The target is a DUF2247 domain-containing protein from Bacilli.

Target sequence: MKLADFRKRGLKYSWKTIYVGITQFFLTEEAISDYAVELMEKGDDSEIICDLAWQVDSNDLDQVLSDIKNSFFPNLKVEEIKQEERKLRLIHLTDLKEKNLDEKELLEEITKFYDDHDYPEEMASFIPYMPQEFASTNQDMVNRFYDFLRSEKTKLISELKGNCEQIR

Starting binder sequence: TKKREIKKAIRKIEKLKELQKQNEEKIEEYKKQFEKAPDGEEKEYPEYIISSREEIQKRLEKMLIKAKEKLEELEK

Predicted structure:
């Protein structure tokens, strides 16, 4: 996943997005320098932004993330983490849907995401190896996945509009 | 990086343990329903769910063993 994937979908990102995305394994350390360069191109010449534009050594990543948190959002709330996580998840899973995979291949990729991103409870109903309350075909699980994406897209768009009004 | 892969492996182990706990709680819940249900047809659904979830518990245990082996390999 790259910052361009957010722009393609009209989704905003910030240092919070990059922090959550890296700590939850959606993004790599390259997102830090990419965003810092973007901010410099928009006229930010502050020392911290200029320092972050250099490529981050993987050995320094924990300290760099701590410095970003302390500089830009020292009091990160659970609700904010969940909002960023849902946005990152929506981008990834929408990309999977858009690949036009067959039902079996799609469920395999969804299962890989589930295994790689902390087994989200709300996804269990369309993971083939998880317990199902009713006998389910691959088509049943893919339909639940599509319903899940539609619901998440609607909720996220509503929440983002509310946040923009708050900033004013 | 190897340090980042170690963190990912630790996080996965913790989440698998949470899933095992949640699944065991569900098994216990349905065992109580099975005990309270009249003999015959009404015991079939809770029995099916218990059997299904016990199979998932075995799968989660295998996944946890694999995750622990991967962590050991990464730490060498």
């Amino acid at each position: 996943m790259k910052l361009a994937d957010f722009r393609k979908r009209g989704l905003k990102y910030s240092w919070k997005t990059i922090y959550v995305g890296i700590t939850q394994f959606f993004l790599t350390e390259e997102a830090i320098s990419d965003y810092a360069v973007e901010l410099m191109e928009k006229g930010d010449d502050s020392e911290i932004i200029c320092d972050l534009a250099w490529q981050v050594d993987s050995n320094d990543l924990d300290q760099v993330l701590s410095d970003i948190k302390n500089s830009f959002f020292p009091n990160l709330k659970v609700e904010e983490i969940k909002q960023e996580e849902r946005k990152l998840r929506l981008i990834h899973l929408t990309d999977l849907k858009e690949k036009n995979l067959d039902e079996k291949e799609l469920l395999e990729e969804i299962t890989k995401f589930y295994d790689d991103h902390d087994y989200p409870e709300e996804m269990a109903s369309f993971i083939p190896y998880m317990p199902q309350e009713f006998a389910s075909t691959n088509q049943d699980m893919v339909n639940r996945f599509y319903d899940f994406l539609r619901s998440e897209k609607t909720k996220l768009i509503s929440e983002l509009k509310g946040n923009c009004e708050q900033i004013r | 990086t190897k340090k980042r892969e170690i963190k990912k492996a630790i996080r996965k182990i913790e989440k698998l343990k949470e899933l095992q706990k949640q699944n065991e709680e569900k098994i216990e819940e349905y065992k109580k329903q099975f005990e309270k249900a009249p003999d015959g047809e009404e015991k079939e659904y809770p029995e099916y769910i218990i059997s299904s979830r016990e199979e998932i518990q075995k799968r989660l245990e295998k996944m946890l063993i694999k995750a622990k082996e991967k962590l050991e390999e990464l730490e060498k």

All structures and binding outcomes here are computed, and none has been checked by experiment.

How would Arg11Lys/Lys12Glu/Ile49Val/Met63Arg change the binder's engagement with the target? It greatly weakens predicted engagement, and the starting design remains the running best. There, binder Arg11 forms a salt bridge with target Asp118, and binder Met63 rests against target Tyr119. The variant cannot be placed reliably. Its Glu12 may be repelled by nearby target Asp115, but no change is tested separately.

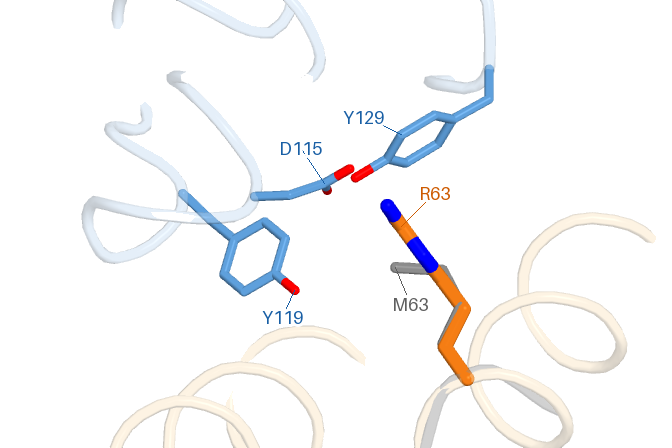
Met63Arg near target Asp115, Tyr119 and Tyr129, designs superimposed, with the old side chain gray, the new one orange and target residues blue. In every panel, a dashed line is a polar contact in that particular model; the description keeps to bonds found in a majority of the models.

How does Lys8Phe/Arg11Asn change affinity for the target? It is predicted to lower it sharply, leaving no dependable binding pose. In the running best, both residues lie on the binder's first helix and touch target Phe25. Asparagine is shorter than arginine and uncharged, so losing the salt bridge to target Asp118 is one plausible cause.

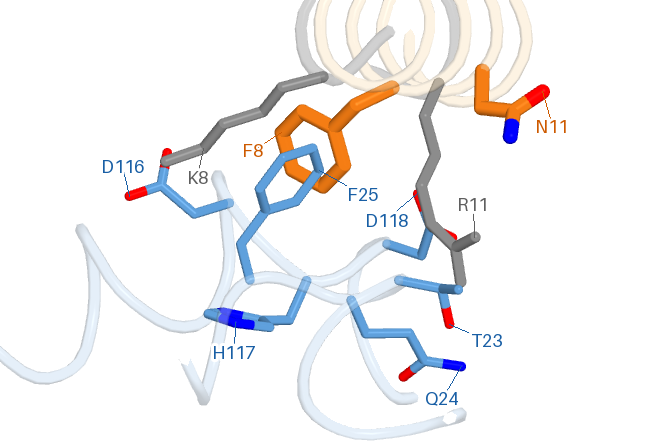
Lys8Phe/Arg11Asn with target Phe25, Asp118 and their neighbors.

What does Lys15Arg/Arg53Glu do to the binder's affinity? It lowers predicted affinity greatly, and no convincing complex emerges. Binder Lys15 normally lies against target Asp118 and Tyr119, while Arg53, on the binder's second helix, meets target Pro131. The first change keeps its charge and the second reverses it, which may be unwelcome near a target loop carrying Glu133.

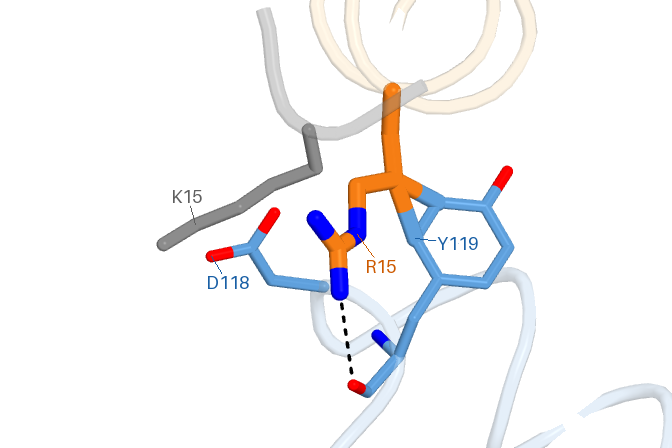
Lys15Arg beside target Asp118 and Tyr119.

What is the expected effect of Lys3Leu/Arg4Tyr/Ile49Val/Met63Asp on binding? Essentially none is expected, so the running best stands. Like the arginine before it, binder Tyr4 touches target Phe25 and hydrogen-bonds to the backbone of target Leu27, though it loses target Ile22. Binder Asp63 hydrogen-bonds to target Tyr119 but sits near the like charge of target Asp115. Binder positions 3 and 49 make little contact either way. Gains and losses may cancel.

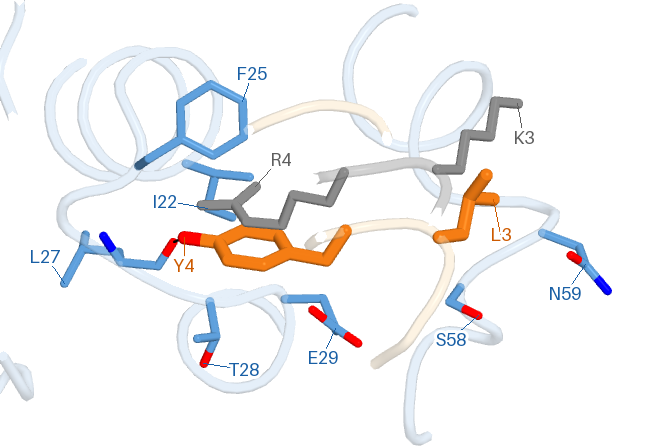
Arg4Tyr and Lys3Leu near target Ile22, Phe25, Leu27, Ser58 and Asn59.

Would Arg4Phe/Lys12Trp/Arg53Val/Arg59Tyr be a gain or a loss for binding? A large predicted loss, with no trustworthy pose. Binder Arg4 had hydrogen-bonded to the target backbone, which a phenylalanine side chain cannot do, and binder Arg53 and Arg59 had leaned on target Pro131 and Tyr129. The step also strips considerable positive charge from a binder facing an acidic surface, so the cause is unclear.

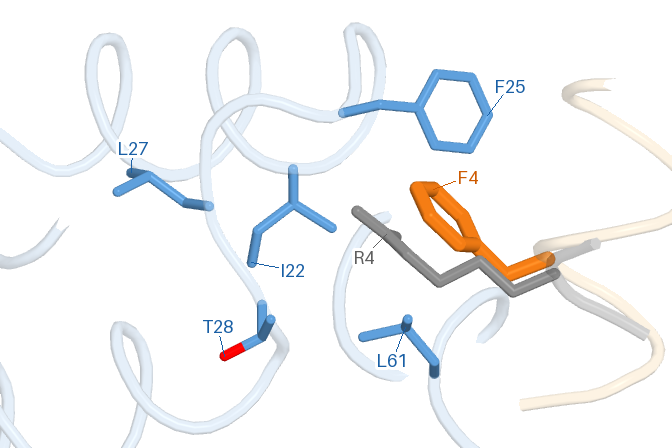
Arg4Phe near target Ile22, Phe25 and Leu27, designs superimposed.

How would Lys8Tyr/Arg11Gln/Lys12Tyr/Asn23Thr change engagement? It weakens modeled engagement severely, and the binder finds no reliable position. Binder Asn23 had no lasting contact, but the other changes remove positive charges close to target Asp115 and Asp118, including the Arg11 salt bridge. Aromatic rings may be poor substitutes here.

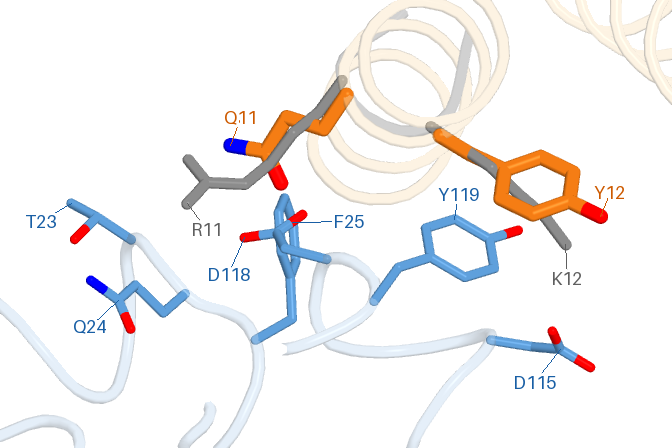
Lys12Tyr and Arg11Gln near target Phe25, Asp115, Asp118 and Tyr119, designs superimposed.

How does Arg4Thr change affinity? It is predicted to lower it steeply, with no credible pose remaining. This step isolates one residue. Binder Arg4 lies against target Ile22 and Phe25 and hydrogen-bonds to the backbone of target Ile22 and Leu27. Threonine is probably too short to cover that patch, and its branching near the backbone suits a helix poorly.

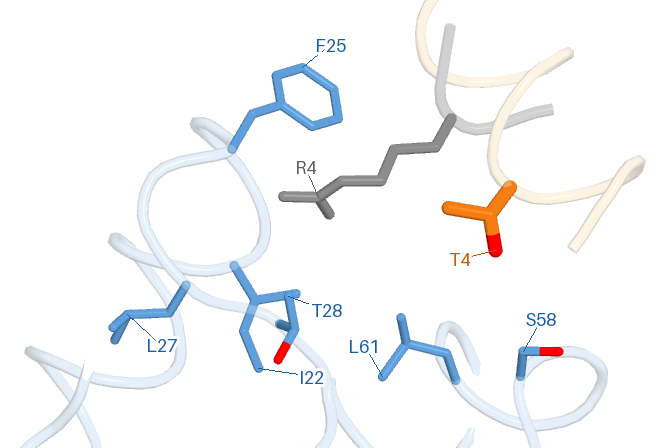
Arg4Thr with target Ile22, Phe25, Leu27 and surrounding residues.

What does Arg4Tyr/Tyr45Phe do to affinity? Predicted affinity falls a long way, and the binder's placement becomes uncertain. Binder Tyr45 only grazes target Glu133 in the running best, and Tyr4 was tolerated earlier alongside other changes. The contacts do not explain this result: the lost hydroxyl may matter, or Tyr4 may depend on its earlier companions.

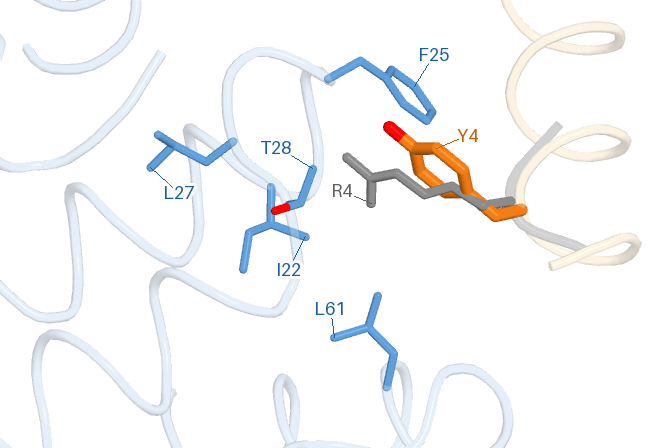
Arg4Tyr near target Ile22, Phe25 and Leu27, designs superimposed.

What effect is Ile56Thr expected to have on binding? It is expected to enhance binding greatly, and the variant becomes the running best. On the binder's second helix, threonine keeps isoleucine's contact with target Met130 and Pro131 and adds a hydrogen bond to the backbone of target Tyr129. Binder Tyr45 and Tyr48 now meet target Phe134, and Tyr48 bonds to the backbone of target Gln132. A small hydroxyl-bearing side chain seems to seat the helix better against this loop.

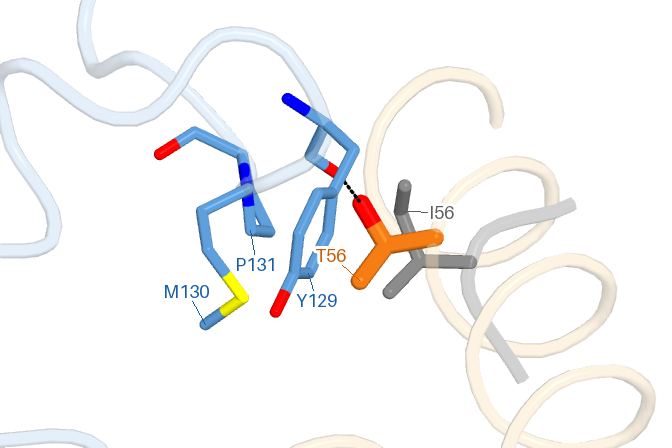
Ile56Thr beside target Tyr129, Met130 and Pro131.

Would Gln22Glu/Arg53His be a gain or a loss? A predicted gain, and both changes join the running best. Binder His53 keeps the contact with target Pro131, where a compact ring may fit well, while binder position 22 loses its faint touch on target Glu121. Elsewhere, binder Lys8 gains a hydrogen bond to the backbone of target Asp116, and binder Lys7 loses its salt bridge to target Asp62. Neither change can be credited alone.

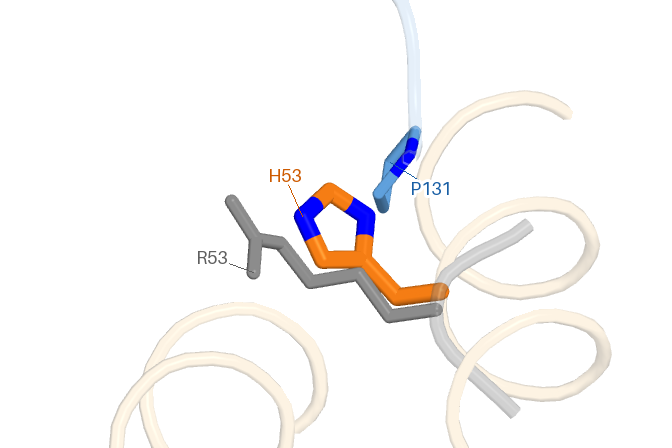
Arg53His beside target Pro131.

How would Arg11Asn/Lys12Ile/Leu16Ile/Met63Leu change engagement? It weakens predicted engagement greatly, leaving no well-defined complex. In the running best, binder Lys12, Leu16 and Met63 all press on target Tyr119, and Arg11 pairs with target Asp118. Reshaping that cluster while removing the salt bridge probably disturbs too much at once.

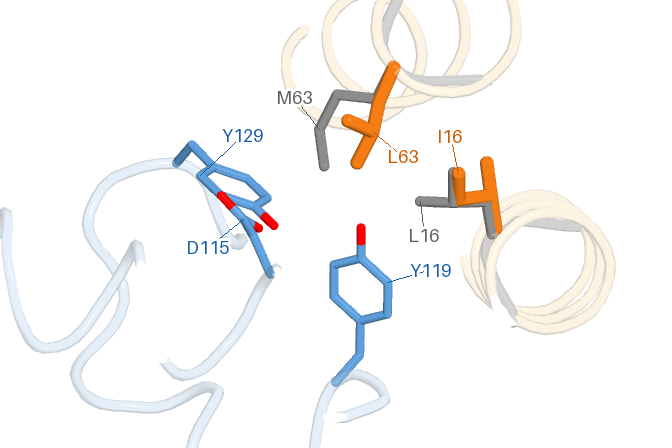
Met63Leu and Leu16Ile near target Asp115, Tyr119 and Tyr129, designs superimposed.

How does Leu19Ile/Arg59Gln change affinity? It is predicted to leave it about the same, and the pair is not kept. Binder Ile19 still touches target Tyr119, and binder Gln59 still lies against target Tyr129. This suggests that the contact at position 59 relies more on the side chain's carbon stem than on its charge.

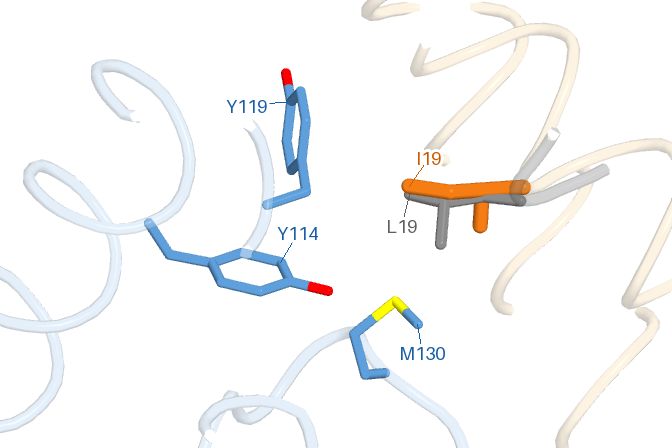
Leu19Ile near target Tyr114, Tyr119 and Met130.

What does Lys8Arg/His53Glu do to affinity? It lowers computed affinity substantially, and the binder shifts. Binder Arg8 only brushes target Phe25 and Asp116, without lysine's backbone hydrogen bond, and binder Glu53 loses hold of target Pro131. Binder Tyr48 also gives up bonds to the backbone of target Gln132 and Phe134. Both variants with Glu53 fare badly, which casts suspicion on it without isolating it.

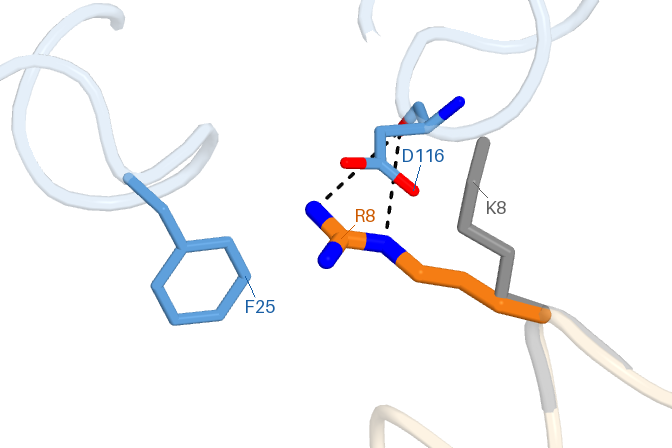
Lys8Arg near target Phe25 and Asp116, designs superimposed.

What is the expected effect of Lys12Ile/Lys15Val/Leu16Ile/Tyr48Val? It is expected to diminish binding greatly. The binder adopts a different pose, with its positions 12, 15 and 16 leaving target Tyr119 for the area around target Val37, Met40 and Trp54. Binder Tyr48 had hydrogen-bonded to the backbone of target Gln132, Phe134 and Ala135, whereas valine makes no lasting contact. Both helices probably lose their footing.

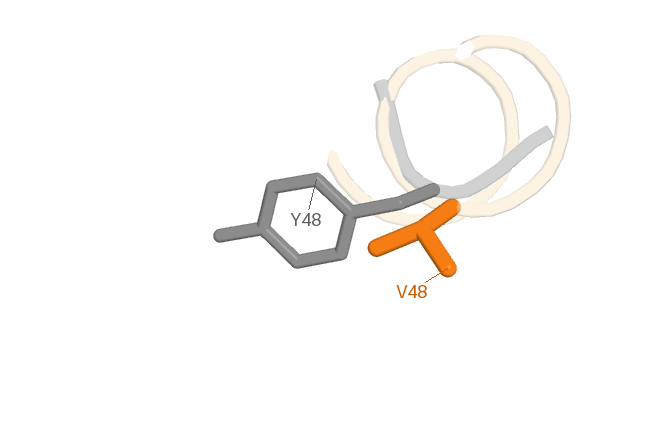
Tyr48Val, designs superimposed, with no target residue near enough to be drawn.

Would Arg4Tyr/Arg11Gln/Leu19Phe/Leu60Val be a gain or a loss? A large predicted loss. Binder Tyr4 touches target Phe25 but gives up arginine's hydrogen bond to target Ile22. Binder Gln11 no longer holds target Asp118, Phe19 moves from target Tyr119 to Met130, and Val60 loses a faint contact with target Tyr129. The missing salt bridge is a likely contributor, since every variant replacing Arg11 fares badly.

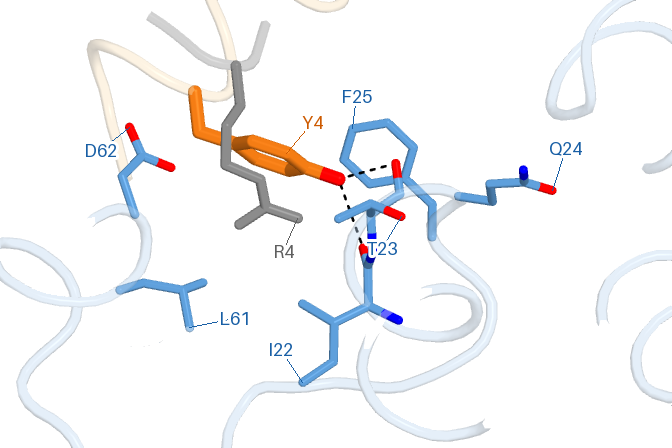
Arg4Tyr near target Ile22, Thr23, Phe25 and Asp62.

How would Thr1Ser/Arg4Leu/Arg59Gln/Met63Asn change engagement? It strengthens predicted engagement, and all these changes enter the running best. Binder Ser1 keeps the hydrogen bond to target Asp62, and Gln59 stays against target Tyr129. Binder Leu4 trades arginine's contacts with target Ile22 for nonpolar contact with target Thr23 and Phe25. Binder Asn63 replaces methionine's packing against target Tyr119 and Tyr129 with a hydrogen bond to Tyr129. Either exchange could help, but neither is tested alone.

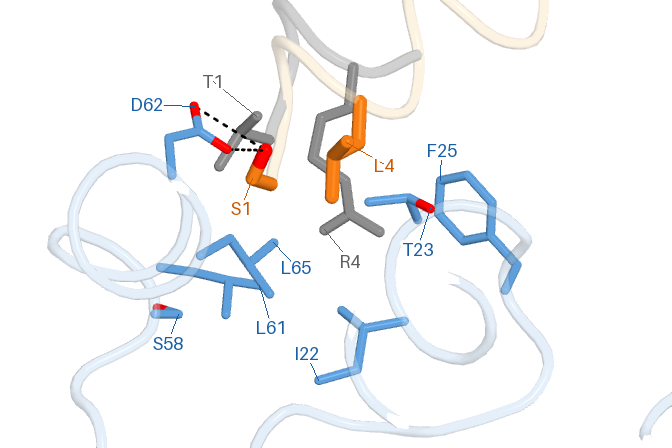
Arg4Leu and Thr1Ser near target Ile22, Thr23, Phe25 and Asp62.

This is the best design overall, with a confidently modeled interface and far better predicted binding than the start. It carries Thr1Ser/Arg4Leu/Gln22Glu/Arg53His/Ile56Thr/Arg59Gln/Met63Asn.

Final binder sequence: SKKLEIKKAIRKIEKLKELQKENEEKIEEYKKQFEKAPDGEEKEYPEYIISSHEETQKQLEKNLIKAKEKLEELEK

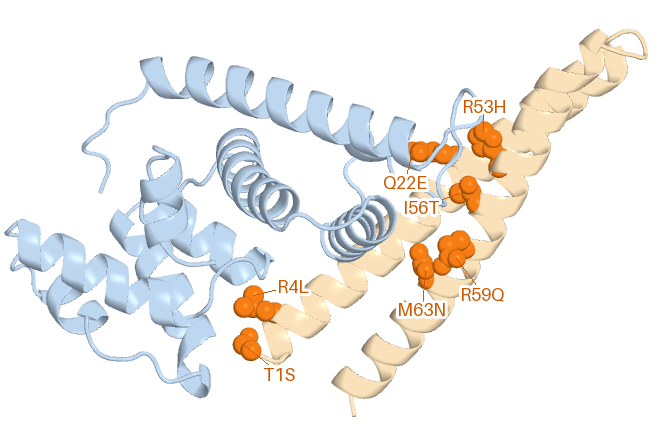
The whole final complex, with the target pale blue, the binder pale orange and side chains that differ from the start as orange spheres.

The predictions favor a binder that combines packing with hydrogen bonds along the target loop from Tyr129 to Ala135. Binder Thr56, small and able to bond to the backbone, has the clearest support. Binder Tyr45 and Tyr48 supply rings against target Phe134, His53 covers target Pro131, and Gln59 and Asn63 meet target Tyr129.

On the binder's first helix, the favored designs keep Arg11 paired with target Asp118 and surround target Tyr119 with the long stems of Lys12 and Lys15 and the aliphatic side chains at 16 and 19. Binder Lys8 spans target Phe25 and the Asp116 backbone, and a hydroxyl at binder position 1 suits target Asp62. Binder position 4 appears to need enough reach for the patch around target Phe25: arginine and leucine serve, while aromatic rings are unreliable.

The predictions argue directly against threonine at binder position 4. Less certainly, since these changes always come with others, they argue against glutamate at 53 and against replacing Lys8, Arg11, Lys12, Lys15, Leu16 or either of the tyrosines at 45 and 48.